# Tuning an antibody against a fungal CFEM protein

The target is a CFEM domain-containing protein from Dothideomycetes, and the binder is an antibody Fv.

Target sequence: MKSFAILAVVGVALAQDAGSLPQCGQTCVNNMIAIAQSSFGCSSGDVACYCSNQDFGYGVRDCAREACGSDAVAAQVISYGATYCAGE

Starting design: VH: QVQLVQSGAEVKKPGASVKVSCKAFGYTSTRAEIHWVRQAPGQGLEWVGWIYPDSGKTNYAQKFQGRVTMTRDTSISTAYMELSRLRSDDTAVYYCARDGSWAQSLEIWGQGTMVTVSS VL: DIQMTQSPSSVSASVGDRVTIACRASESVHEALNWYQQRPGKAPQLLIYAASHLESGVPSRFSGSGSGTDFTLTINSLQPEDFATYYCQQVFSSPYTFGGGTKLEIK

All structures and binding outcomes here are computed predictions, with no measurements behind them. Residues are numbered sequentially along each chain, not by an antibody scheme.

The starting design sits on a largely helical surface. Heavy Arg31, Glu33 and Asp99 form salt bridges with a charged patch made of target Arg61, Asp62 and Arg65. Heavy Trp102 lies against target Phe56, Gly57, Val60, Gly81, Ala82 and Cys85, while the light chain follows the target from Ala72 to Ala86. Each step makes one mutation in the incumbent, the best design so far.

## 1. Heavy aspartate 99 to phenylalanine

Heavy Asp99, in CDR-H3, forms a salt bridge with target Arg61. With phenylalanine here, the interface is predicted to be far less stable.

The model cannot place this variant reliably, so its contacts are unknown. Losing the negative charge and forcing in a large ring could both contribute. Aspartate stays.

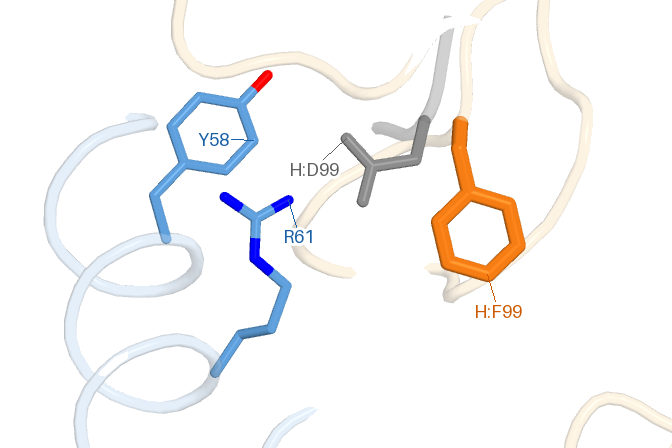
Heavy aspartate 99 to phenylalanine, with the old side chain gray, the new one orange, and target Tyr58 and Arg61 blue. Here and below, any dashes link polar atoms that lie close in one sampled model; the text follows the consensus of the predictions, so the two can differ.

## 2. Heavy arginine 31 to asparagine

In CDR-H1, heavy Arg31 rests on target Tyr58, pairs with target Asp62 and makes a backbone hydrogen bond to target Arg61. Asparagine takes predicted binding down relative to the incumbent.

Again the pose is uncertain. A short, neutral side chain cannot form the salt bridge and probably covers less of the tyrosine ring. Arginine is retained.

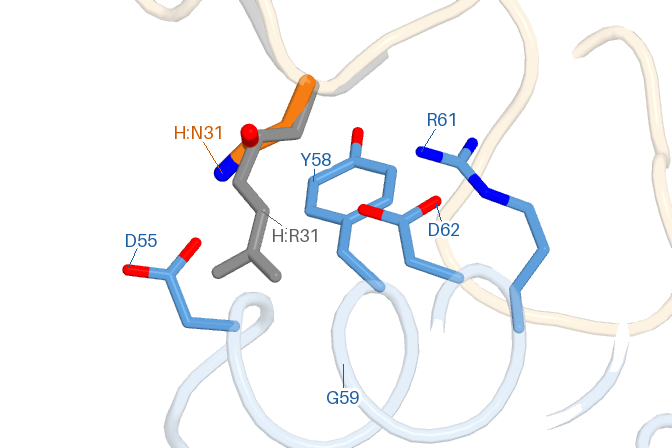
Heavy arginine 31 to asparagine, near target Asp55, Tyr58, Arg61 and Asp62.

## 3. Light glutamate 31 to threonine

Light Glu31, in CDR-L1, only grazes target Ser79. The prediction for threonine is essentially no change in affinity.

The new residue brushes target Gln16 and Ser79 without engaging either, and the lost charge seems to matter little. The mutation is not kept.

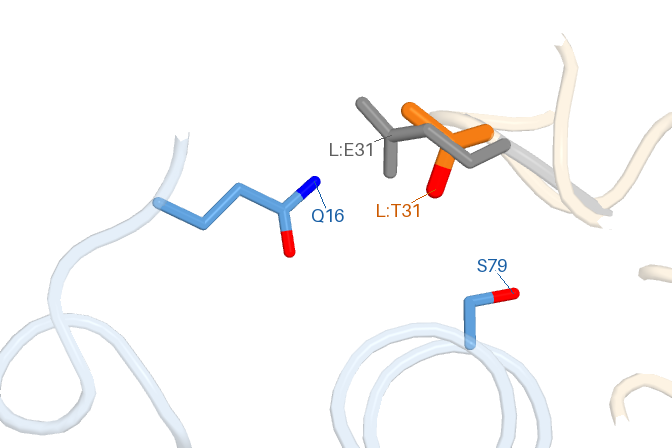
Light glutamate 31 to threonine, with target Gln16 and Ser79.

## 4. Heavy alanine 32 to tryptophan

Heavy Ala32, in CDR-H1, sits against target Tyr58. The modelled interface is less stable with tryptophan in its place.

Tryptophan keeps that contact and adds a hydrogen bond to the tyrosine, while heavy Trp50 meets target Arg65. However, light His53 loses both its packing and its hydrogen bond with target Thr83. The bulky ring may shift the whole antibody, so that a local gain costs fit elsewhere. Alanine stays.

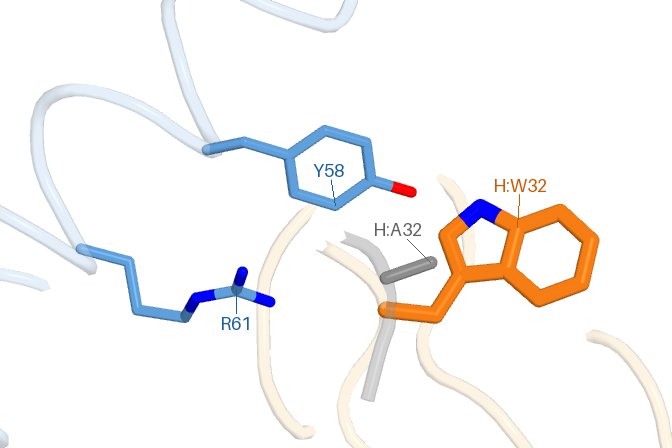
Heavy alanine 32 to tryptophan, beside target Tyr58 and Arg61.

## 5. Light glutamate 31 to histidine

Histidine now replaces light Glu31, with its faint contact to target Ser79. Computed binding is level with the incumbent.

The ring makes the same marginal contact. Light His53 loses its hydrogen bond to target Thr83, apparently at little cost. The starting design remains the incumbent.

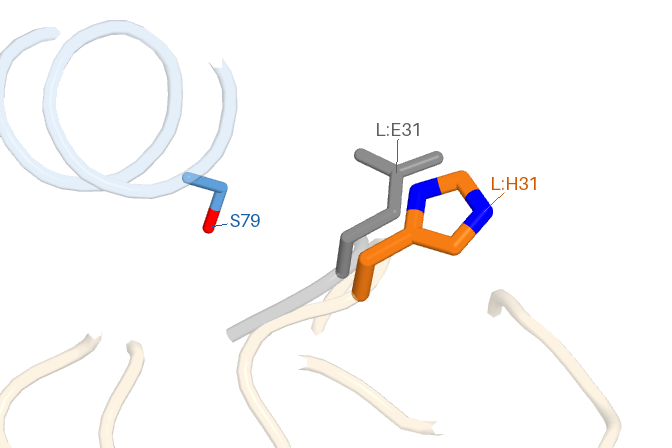
Light glutamate 31 to histidine, beside target Ser79.

## 6. Light histidine 53 to asparagine

Light His53, in CDR-L2, lies against target Ala82, Thr83 and Ala86 and hydrogen-bonds to the threonine. Asparagine brings a predicted gain of affinity.

It preserves the hydrogen bond and the contact with target Ala86, giving up the other packing. A compact amide may satisfy the threonine more comfortably than a ring does. Light Asn53 is carried forward.

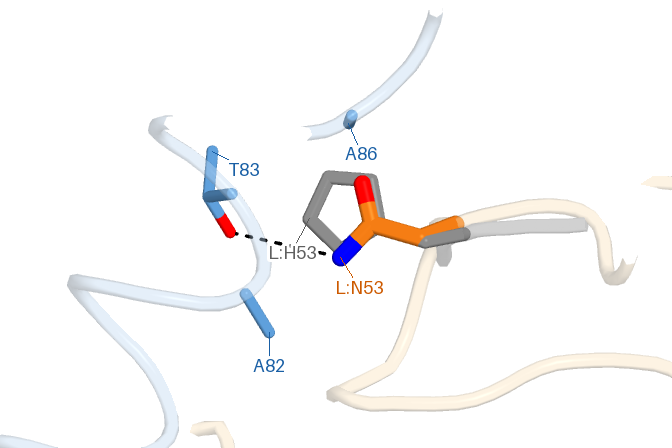
Light histidine 53 to asparagine, with target Ala82, Thr83 and Ala86.

## 7. Heavy serine 101 to tryptophan

Heavy Ser101, in CDR-H3, contacts target Gln54 and shares a backbone-to-backbone hydrogen bond with target Tyr58. After the mutation to tryptophan, the interface is expected to be more stable.

The indole spreads across target Cys51, Gln54, Gly57 and Tyr58, and heavy Tyr52 gains a hydrogen bond to target Arg61. Target Tyr58 loses its packing with heavy Ala32 and a hydrogen bond from heavy Arg98. Glycine leaves room on a helix for a flat ring, and the newly buried surface probably outweighs those losses. Heavy Trp101 joins the incumbent.

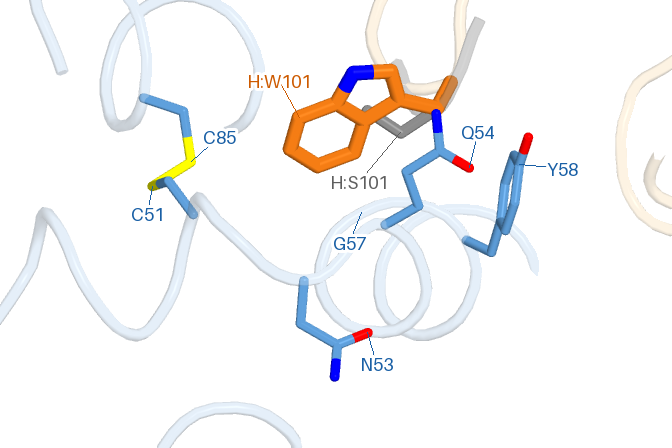
Heavy serine 101 to tryptophan, among target Cys51, Gln54, Gly57, Tyr58 and Cys85.

## 8. Heavy alanine 103 to glycine

Heavy Ala103, also in CDR-H3, skims target Ile78 and Ala82. With glycine, predicted binding is flat.

Only a slight contact with target Ile78 remains, suggesting that the methyl group contributes little. The incumbent keeps alanine.

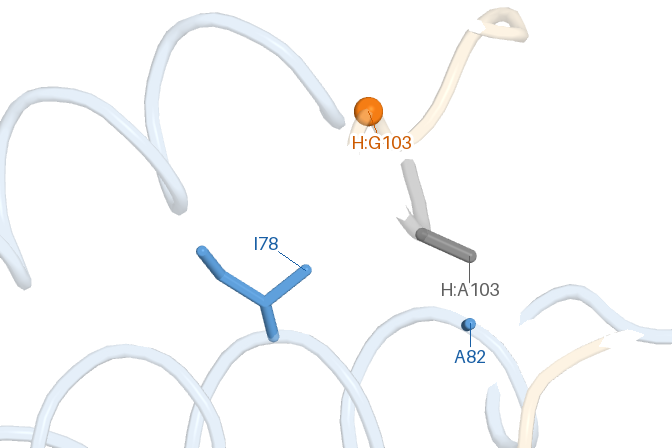
Heavy alanine 103 to glycine, near target Ile78 and Ala82.

## 9. Heavy alanine 32 to serine

In the current incumbent, heavy Ala32 only just reaches target Tyr58 and Arg61. No real change in affinity is predicted for serine.

Serine grazes the tyrosine, and its small size may explain why it is tolerated where tryptophan is not. Heavy Asp99 loses its salt bridge to target Arg61 without an evident penalty, so bulk may account for part of the result in step 1. Serine is not adopted.

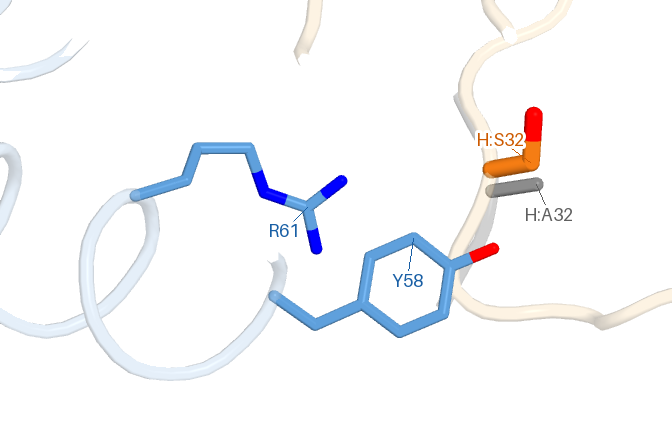
Heavy alanine 32 to serine, with target Tyr58 and Arg61.

## 10. Heavy glutamine 104 to glutamate

Heavy Gln104, in CDR-H3, has glancing contacts with target Arg65 and Ile78. Glutamate leaves the computed interface less stable.

It does form a salt bridge with target Arg65, so the contacts do not explain the loss. One possibility is that stripping water from the new charge costs more than the pairing returns. Glutamine stays.

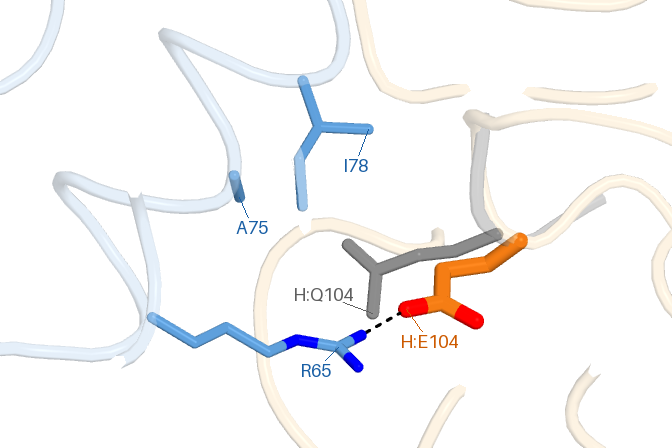
Heavy glutamine 104 to glutamate, near target Arg65, Ala75 and Ile78.

## 11. Light asparagine 53 to valine

Light Asn53 hydrogen-bonds to target Thr83 and rests on target Ala86. With valine, modelled binding falls below that of the incumbent.

Valine keeps the alanine contact, and heavy Ala32 settles back onto target Tyr58, but the hydrogen bond is gone. Together with the histidine result, this suggests a site suited to something both compact and polar. Asparagine is retained.

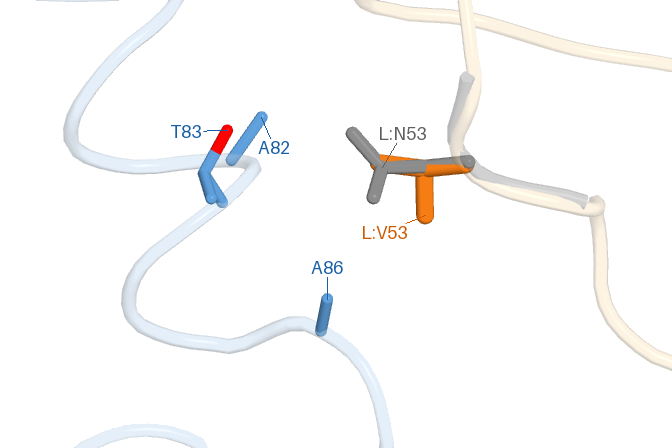
Light asparagine 53 to valine, with target Ala82, Thr83 and Ala86.

## 12. Light phenylalanine 92 to tryptophan

Light Phe92, in CDR-L3, leans on target Ala72 in the incumbent. Tryptophan gives a large predicted loss of affinity.

The bigger ring lies on target Ala75, Gln76 and Ser79 instead. Light His30 loses its contact with target Gln76, and light Asn53 its hydrogen bond to target Thr83. Tryptophan seems to make room by disturbing the light chain's fit along the helix. It is set aside.

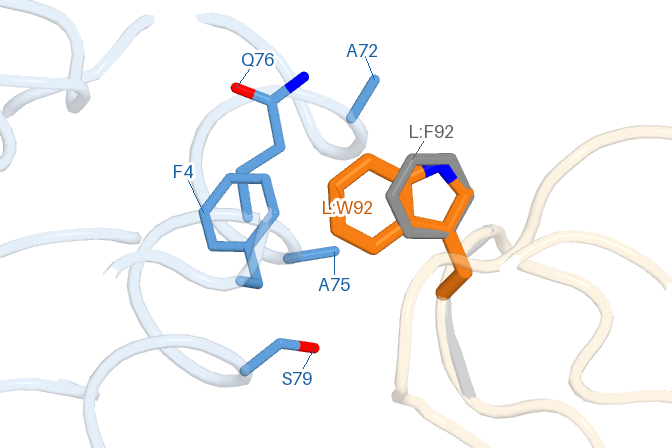
Light phenylalanine 92 to tryptophan, with the old binder laid onto the new pose, near target Ala72, Ala75, Gln76 and Ser79.

## 13. Light phenylalanine 92 to serine

Serine now replaces light Phe92, removing the ring that meets target Ala72. Predicted binding rises above that of the incumbent.

Serine only brushes target Asp71, Ala72 and Ala75, so added packing cannot explain the gain. Given the tryptophan result, a likely reading is that large rings crowd this spot and a small residue lets the chain settle. Light Ser92 is carried forward.

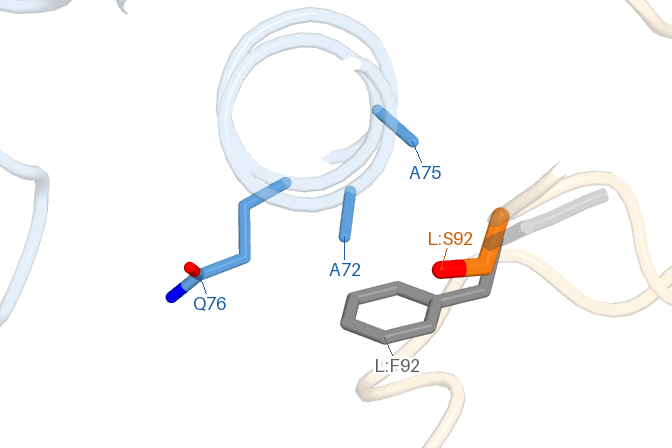
Light phenylalanine 92 to serine, beside target Ala72, Ala75 and Gln76.

## 14. Light glutamate 31 to isoleucine

Light Glu31 still makes only a faint contact with target Ser79. With isoleucine, expected affinity is about the same.

Isoleucine fits more closely against that serine, while heavy Trp101 loses its packing on target Gly57. These effects may cancel, or both may be small. Glutamate stays.

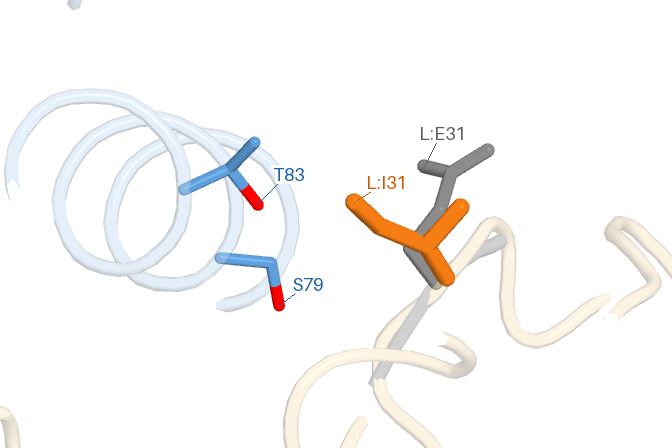
Light glutamate 31 to isoleucine, with target Ser79 and Thr83.

## 15. Light valine 91 to threonine

Light Val91, in CDR-L3, scarcely reaches target Ala75. With threonine, the modelled interface is about as stable as before.

The slight contact persists, although heavy Trp102 no longer lies against target Phe56. Threonine is shaped much like valine, which probably explains the tolerance. The incumbent is unchanged.

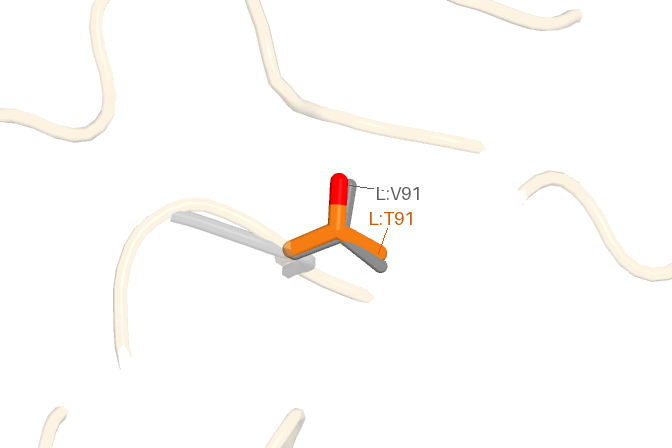
Light valine 91 to threonine, with no target residue close enough to be drawn.

## 16. Light serine 92 to threonine

Light Ser92 sits at the fringe of target Asp71, Ala72 and Ala75. Threonine leaves computed binding level with the incumbent.

It makes the same faint contacts, so there appears to be room for an extra methyl group but no reward for it. Serine stays.

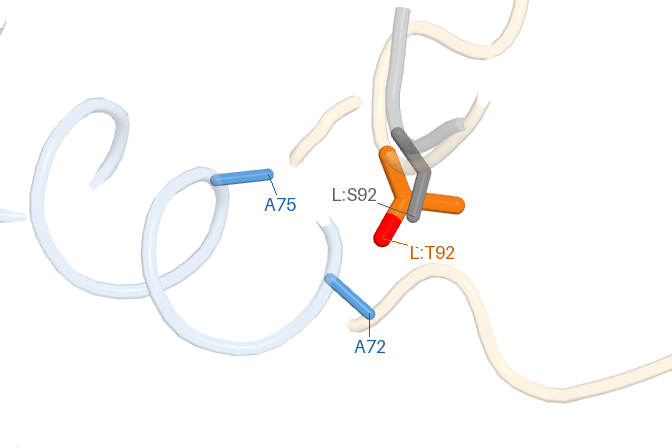
Light serine 92 to threonine, near target Ala72 and Ala75.

## The final design

The best design carries three mutations: light histidine 53 to asparagine, heavy serine 101 to tryptophan and light phenylalanine 92 to serine. Its predicted binding is far better than that of the starting design, and its interface is modelled with confidence.

Final sequence: VH: QVQLVQSGAEVKKPGASVKVSCKAFGYTSTRAEIHWVRQAPGQGLEWVGWIYPDSGKTNYAQKFQGRVTMTRDTSISTAYMELSRLRSDDTAVYYCARDGWWAQSLEIWGQGTMVTVSS VL: DIQMTQSPSSVSASVGDRVTIACRASESVHEALNWYQQRPGKAPQLLIYAASNLESGVPSRFSGSGSGTDFTLTINSLQPEDFATYYCQQVSSSPYTFGGGTKLEIK

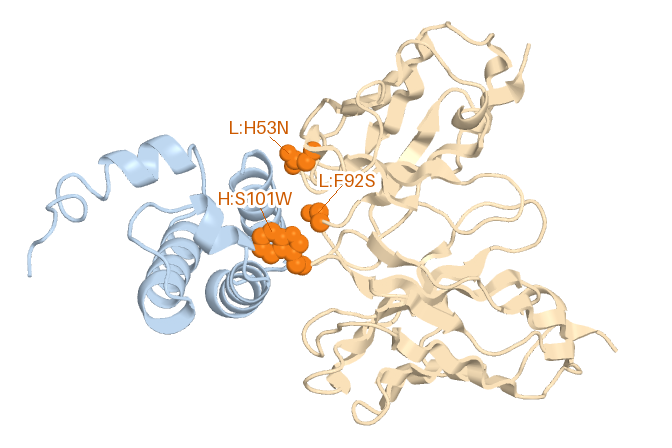
The final complex, with the target pale blue, the binder pale orange and the side chains that differ from the start as orange spheres.

## What this target wants from a binder

The predictions favor large aromatic side chains at heavy 101 and 102, where two tryptophans cover the helical surface around target Gly57 and Cys85. Beside them, they favor complementary charges: heavy Arg31 for target Asp55 and Asp62, and heavy Asp99 for target Arg61. Heavy Glu33 pairs with target Arg65, and heavy Tyr52 hydrogen-bonds to target Arg61 and Asp62. The case for these last two, and for heavy Trp102, rests on modelled contacts alone.

On the light chain, the predictions favor a compact hydrogen-bonding residue at 53, facing target Thr83, and a small one such as serine or threonine at 92. Light 31 accepts varied chemistry without benefit, and the conservative mutations at light 91 and heavy 103 make little difference.

The changes to avoid, by these predictions, are bulky rings at heavy 32, heavy 99 and light 92, losing the arginine at heavy 31, a nonpolar residue such as valine at light 53, and glutamate at heavy 104. An added contact appears to help only when the rest of the interface can accommodate it.